The target is the DNA-directed RNA polymerase subunit alpha of Eubacterium ventriosum ATCC 27560, possibly a single domain of it.

Target sequence: MLSSLPGSAVSQIKIDGVLHEFSSVPGVKEDVTEIVLNIKQLEIKNNSTTDEPKVAHIDVTGDCVVTAADIQVDSDIEILNPDLVIATLNGGADSKLSMELIITKGRGYVSSEKNKNDSLPIRCYCS

Starting minibinder: DNYNRLEIEIKTFKDKNGNEIMFLFMRMKHKYFATMLETIVFKKGSGRWVPIPEYDFKSEAAFEAFKRAQ

All structures and binding outcomes described here are computed predictions, not measurements.

The first mutant combines R5M and F66Y, and computed binding goes down. On the binder's first strand, Arg5 forms salt bridges with target Asp16 and Glu100; neutral methionine cannot, which probably contributes to the decline. In the helix, Tyr66 loses the contact that Phe66 makes with target Pro121. The starting sequence remains the working design.

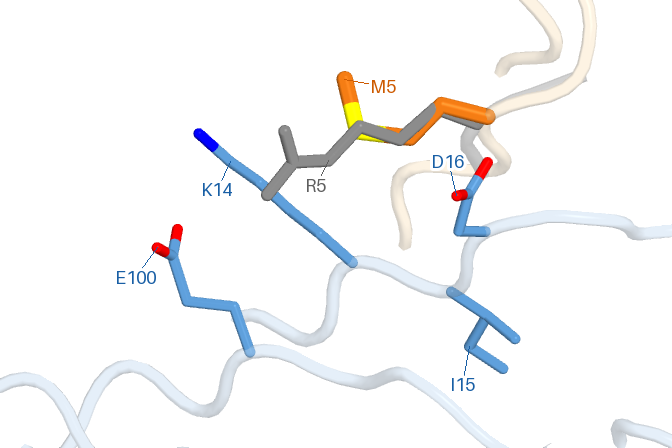
R5M with target Lys14, Ile15, Asp16 and Glu100; in the close-ups, old side chains are gray, new ones orange and target residues blue. In every panel, a dashed line is a polar contact in that particular model; the text follows the consensus of the predictions, so the two can differ.

Together, M22F, I52M and Y55E are predicted to destabilize the complex. Binder Tyr55, on the fourth strand, lies against target Pro121, Ile122 and Arg123 and hydrogen-bonds to their backbone, whereas glutamate holds none of them. Met52 loses a marginal contact. The binder's new Phe22 adds target Leu37 to its contact with Lys40, evidently without compensating.

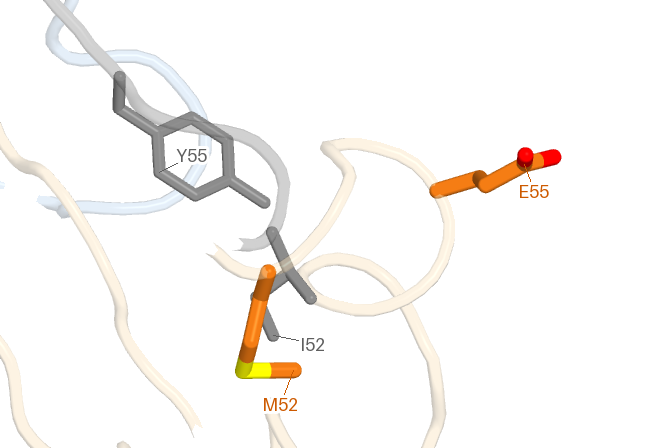
Y55E and I52M, with the old binder overlaid on the new pose and no target residue near enough to draw.

With M36Y and A69S, computed binding is essentially unchanged. On the third strand, Tyr36 trades a faint contact with target His20 for a hydrogen bond to Ser23, while Ser69 no longer grazes target Lys116. Small gains and losses may cancel, and neither mutation is kept.

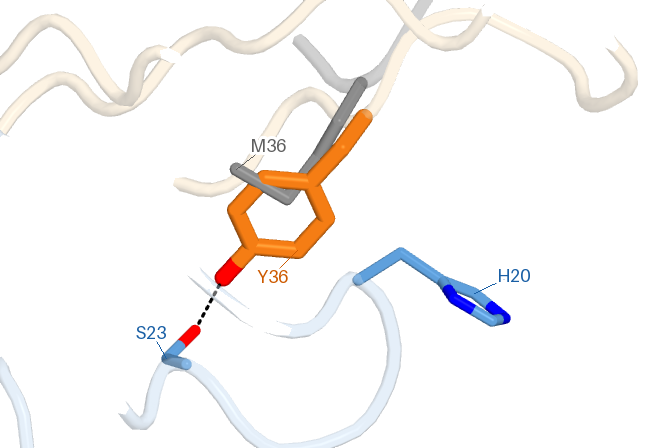
M36Y with target His20 and Ser23.

Computed binding falls sharply for the mutant carrying L6F, I10W and P53T. Phe6 and Trp10 preserve the first strand's backbone hydrogen bonds to target Ile15 and Ser11, and the tryptophan touches many more residues than isoleucine does. Thr53 only brushes target Arg123. However, the binder shifts, losing the contacts of its Met28 with target Val18 and its His30 with target His20. The larger rings may displace the sheet.

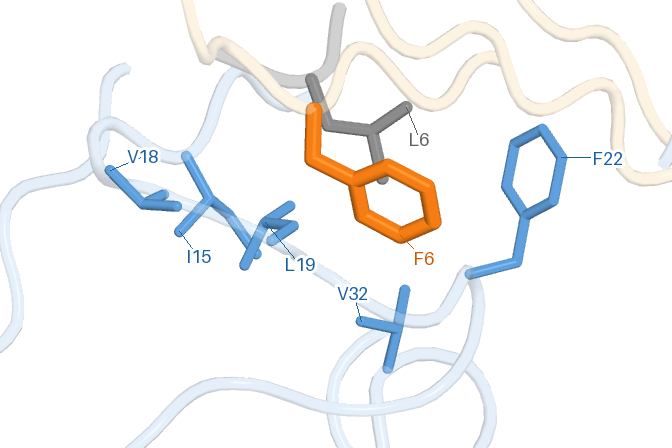
L6F with target Ile15, Val18, Leu19, Phe22 and Val32.

The pair I10Y and Y55W is predicted to destabilize the complex strongly. Binder Ile10 sits against target Ser11 and Ile13, but tyrosine meets Lys40 instead and loses the backbone hydrogen bond to Ser11. Trp55 has no lasting contact with the target. Two attachment points are thus disturbed, and their effects cannot be separated.

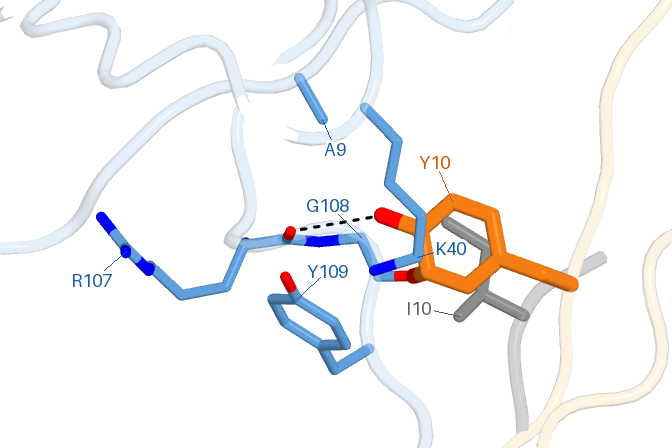
I10Y with target Ala9, Lys40, Arg107, Gly108 and Tyr109, the old binder overlaid on the new pose.

Introducing I40V, F42I and D56T lowers computed binding greatly. In the working design, Phe42 on the third strand covers Thr33 and Leu37 of a target helix, while Ile40 and Asp56 are peripheral. Smaller side chains might cover that helix less well, but the mutant cannot be placed reliably, so its contacts are unknown.

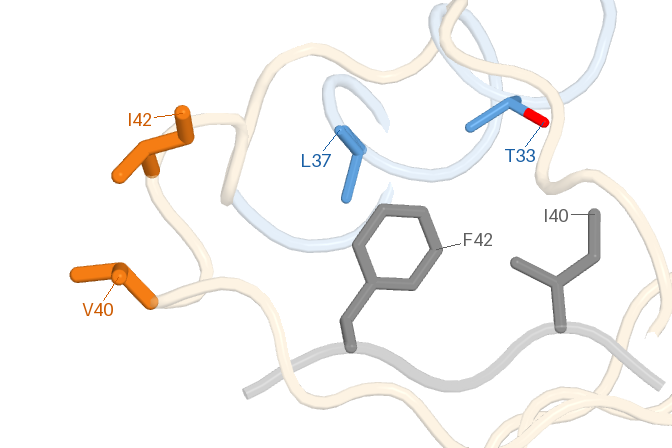
F42I and I40V with target Thr33 and Leu37, the mutant overlaid on the earlier pose.

For D56S with K58R, computed binding goes down. Binder Asp56 lightly touches target Tyr125, and Lys58, in the following loop, rests on Cys126. Neither replacement keeps its contact, although arginine preserves the positive charge. Side-chain shape may therefore matter near the target's C-terminus.

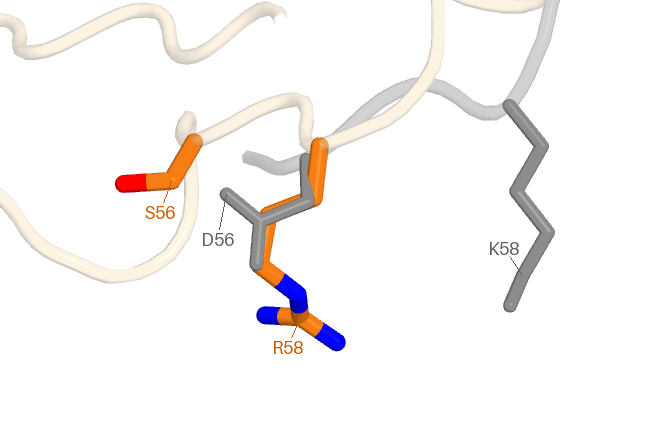
K58R and D56S, with the old binder overlaid on the new pose and no target residue within drawing range.

A less stable complex is predicted for E20L with I40T. Glu20, on the second strand, lies against target Tyr109 and hydrogen-bonds to it. Leucine lacks a side-chain acceptor and loses both interactions. Thr40 gives up a slight contact with target Thr33, and the binder shifts, so the lost hydrogen bond need not be the cause.

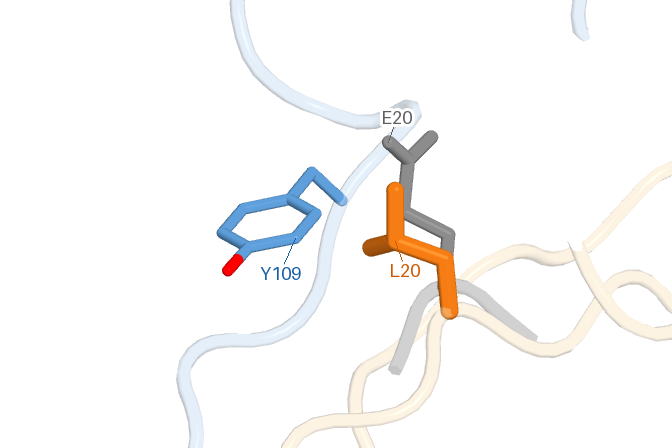
E20L with target Tyr109.

The mutations F42S and K58F reduce computed binding. Serine at binder position 42 is small and polar, and no longer covers target Thr33 and Leu37. At position 58, phenylalanine contacts target Ser127 in place of Cys126. Losing nonpolar packing on the helix is a plausible cost.

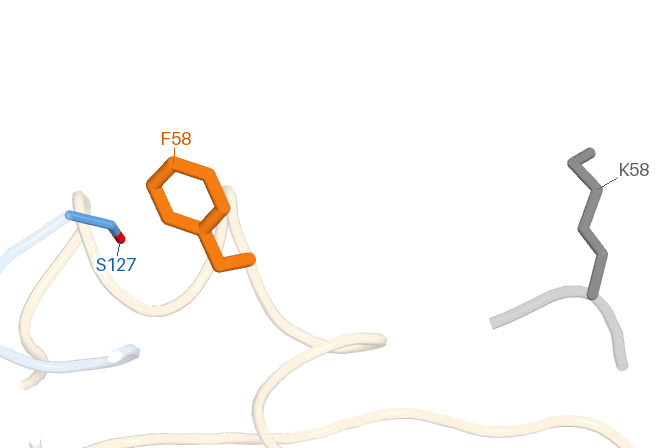
K58F with target Ser127, the old binder overlaid on the new pose.

Combining L24Y, F42Y and D56S is predicted to destabilize the complex markedly. Tyr24, on the second strand, still meets target Val36; Tyr42 keeps Leu37 but not Thr33; and Ser56 leaves Tyr125. The two tyrosines face the same target helix and might crowd each other, though the local contacts do little to explain so large a drop.

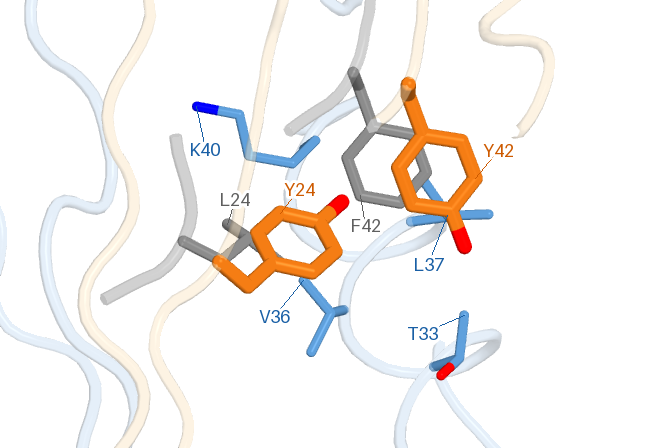
F42Y and L24Y with target Thr33, Val36, Leu37 and Lys40.

Computed binding decreases with D15M, F42W and F57T. Binder Met15 gains contacts with target Asn115 and Asp118, Trp42 retains Thr33 and Leu37, and Thr57 grazes Tyr125 rather than Cys124. These contacts offer no clear reason for the decline.

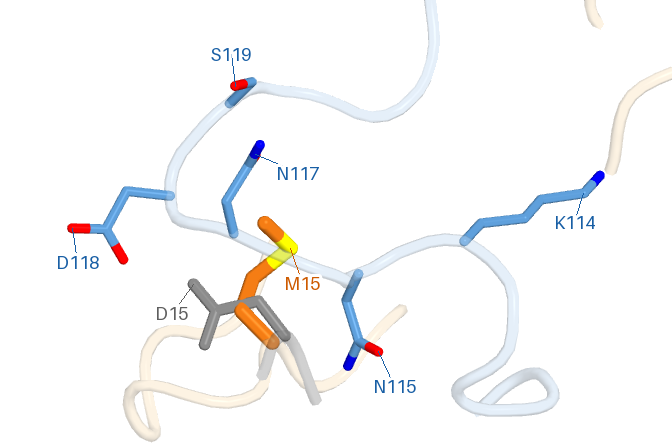
D15M with target Lys114, Asn115, Asn117, Asp118 and Ser119.

The mutant with M22I and D56N also shows lower computed binding. Binder Ile22 meets target Lys40 as methionine does, but Asn56 loses the light contact with Tyr125, and binder His30 parts from target His20. The branched, less flexible isoleucine may contribute to the altered pose.

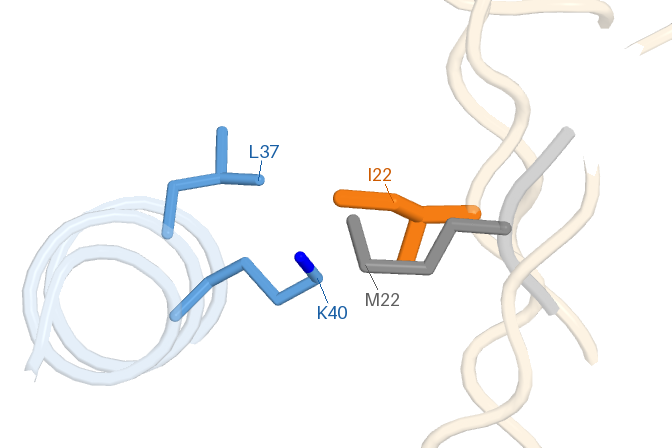
M22I with target Leu37 and Lys40.

When L24Q accompanies A69H, the complex is predicted to be destabilized. Binder Gln24 still touches target Val36, but brings a polar amide to a nonpolar side chain, probably a poorer match than leucine. His69 merely skims target Asn115, and binder Ile10 loses its packing against target Ser11.

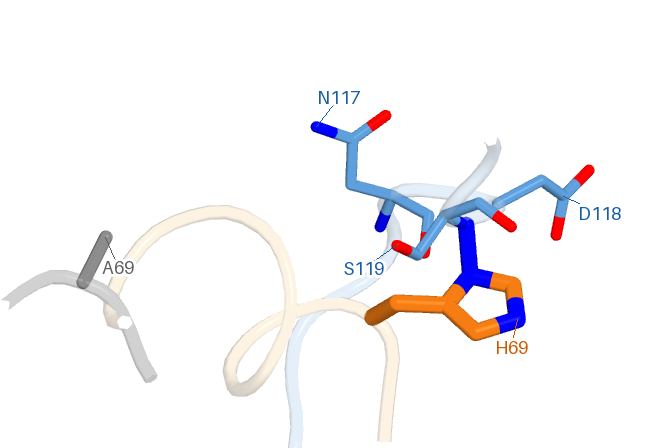
A69H with target Asn117, Asp118 and Ser119, the old binder overlaid on the new pose.

With I8V, L24F and K43N, computed binding goes down. Binder Val8 keeps the backbone hydrogen bond to target Ile13 and adds contact with Val36. Phe24 extends from target Val36 to Leu37, while position 43 stays off the interface. The added packing brings no net benefit, perhaps because the binder moves to accommodate the ring.

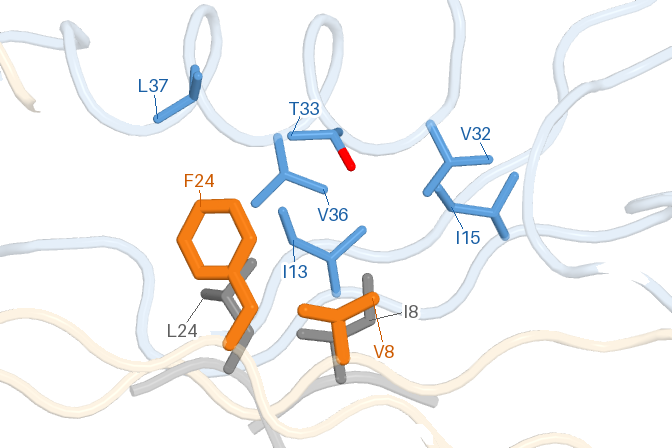
I8V and L24F with target Ile13, Ile15, Val32, Thr33, Val36 and Leu37.

A large loss of computed binding follows I10T, T12Y and W49Y. Binder positions 10 and 12 lose their backbone hydrogen bonds to target Ser11 and Val110, and Tyr49, on the fourth strand, no longer reaches Leu37. The binder adopts a different pose. Every replacement of Ile10 so far accompanies a steep drop, suggesting that isoleucine fits particularly well, although none is tested alone.

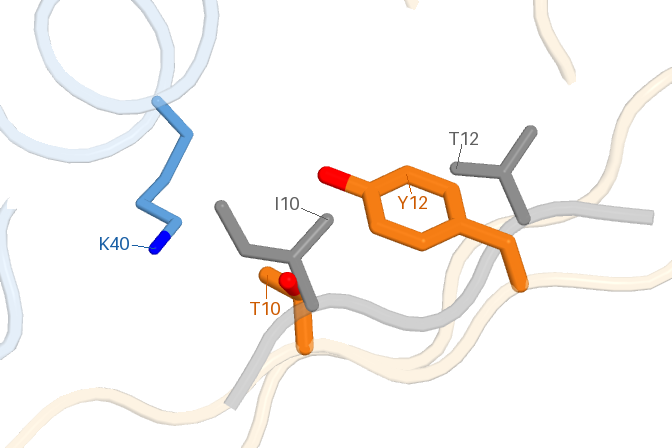
I10T and T12Y with target Lys40, the old binder overlaid on the new pose.

The set R5E, M28L and A34R is predicted to destabilize the complex. Binder Glu5 replaces the arginine's salt bridges with a negative charge beside target Asp16, a likely source of repulsion. Leu28 keeps target Val18 and His20 and adds Phe22, whereas Arg34 loses a faint contact with His20.

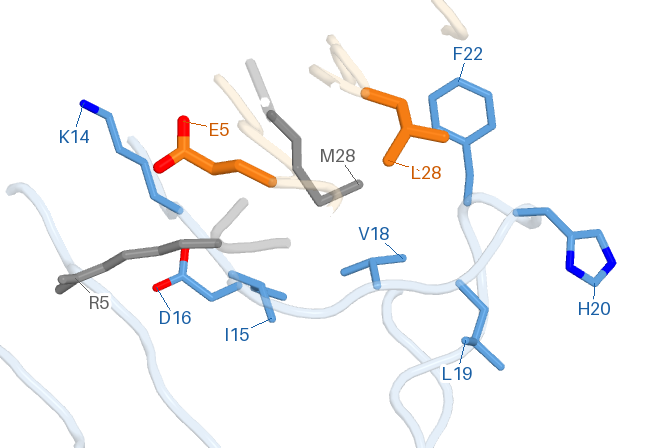
R5E and M28L with target Lys14, Ile15, Asp16, Val18, Leu19, His20 and Phe22.

For K14Y, T35L and P53K, computed binding goes up. Binder Tyr14 lies against target Tyr109 as lysine does, and a ring may suit this aromatic partner better. Leu35 just reaches target Thr33, and Lys53 brushes Cys124 and Tyr125. The binder shifts, bringing its Met28 and Phe33 onto target Phe22. Its Glu20 loses the hydrogen bond to Tyr109, which therefore appears dispensable. No single mutation can be credited, and all three enter the working design.

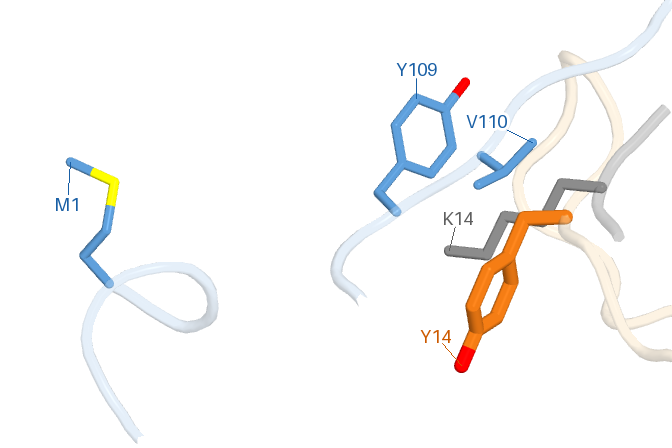
K14Y with target Met1, Tyr109 and Val110.

Added to this new working design, M36Y and F42Y are predicted to stabilize the complex. Binder Phe42 has no persistent target contact in this background, and Tyr42 restores packing on Leu37. Position 36 stays off the target before and after. Binder Phe13 regains target Val110, while Phe33 leaves target Phe22. Both mutations occur in earlier mutants that bring no gain, so their value probably depends on the surrounding sequence. Both are kept.

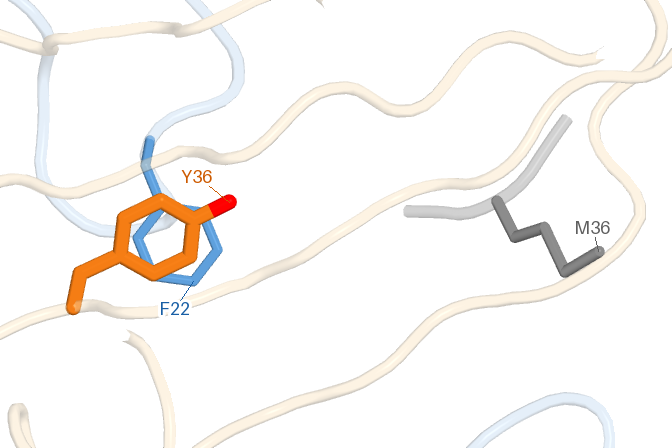
M36Y with target Phe22, the old binder overlaid on the new pose.

This last mutant, carrying K14Y, T35L, M36Y, F42Y and P53K, is the best design overall, with higher computed binding than the start and a confidently predicted interface.

Final sequence: DNYNRLEIEIKTFYDKNGNEIMFLFMRMKHKYFALYLETIVYKKGSGRWVPIKEYDFKSEAAFEAFKRAQ

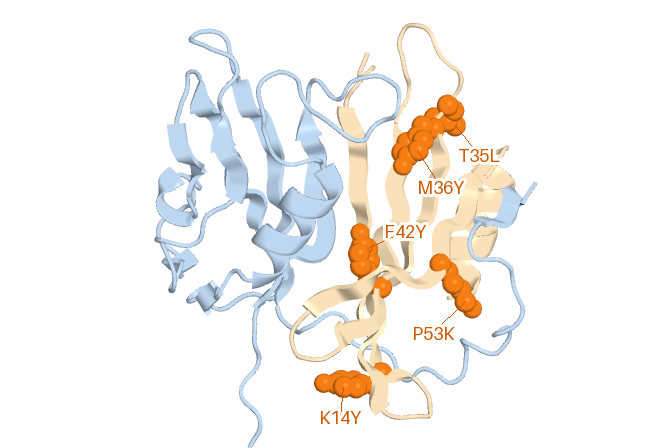
The final complex, with the target pale blue, the binder pale orange and the mutated side chains as orange spheres.

The predictions favor a binder whose first strand pairs with the target, through backbone hydrogen bonds from binder positions 4, 6, 8 and 10 to target Gly17 and Val18, Ile15, Ile13 and Ser11. Along that strand, they favor arginine at 5 for target Asp16 and Glu100, aliphatic side chains at 6 and 10, and aromatic rings at 13 and 14 against target Val110 and Tyr109. The target helix bearing Val36, Leu37 and Lys40 is best served by binder Met22 and Leu24, with rings at 42 and 49. Binder Met28, His30 and Asp56 add contacts with target Val18, His20 and Tyr125.

Because mutations always come in groups, the features to avoid are inferred: a neutral or acidic residue at binder position 5, an aromatic or polar one at 10 or 24, a small one at 42, and replacement of Asp56. Replacing Tyr55 also accompanies lower computed binding, although its original contacts do not persist in the final design. Extra bulk and extra contacts do not by themselves raise computed binding to this target.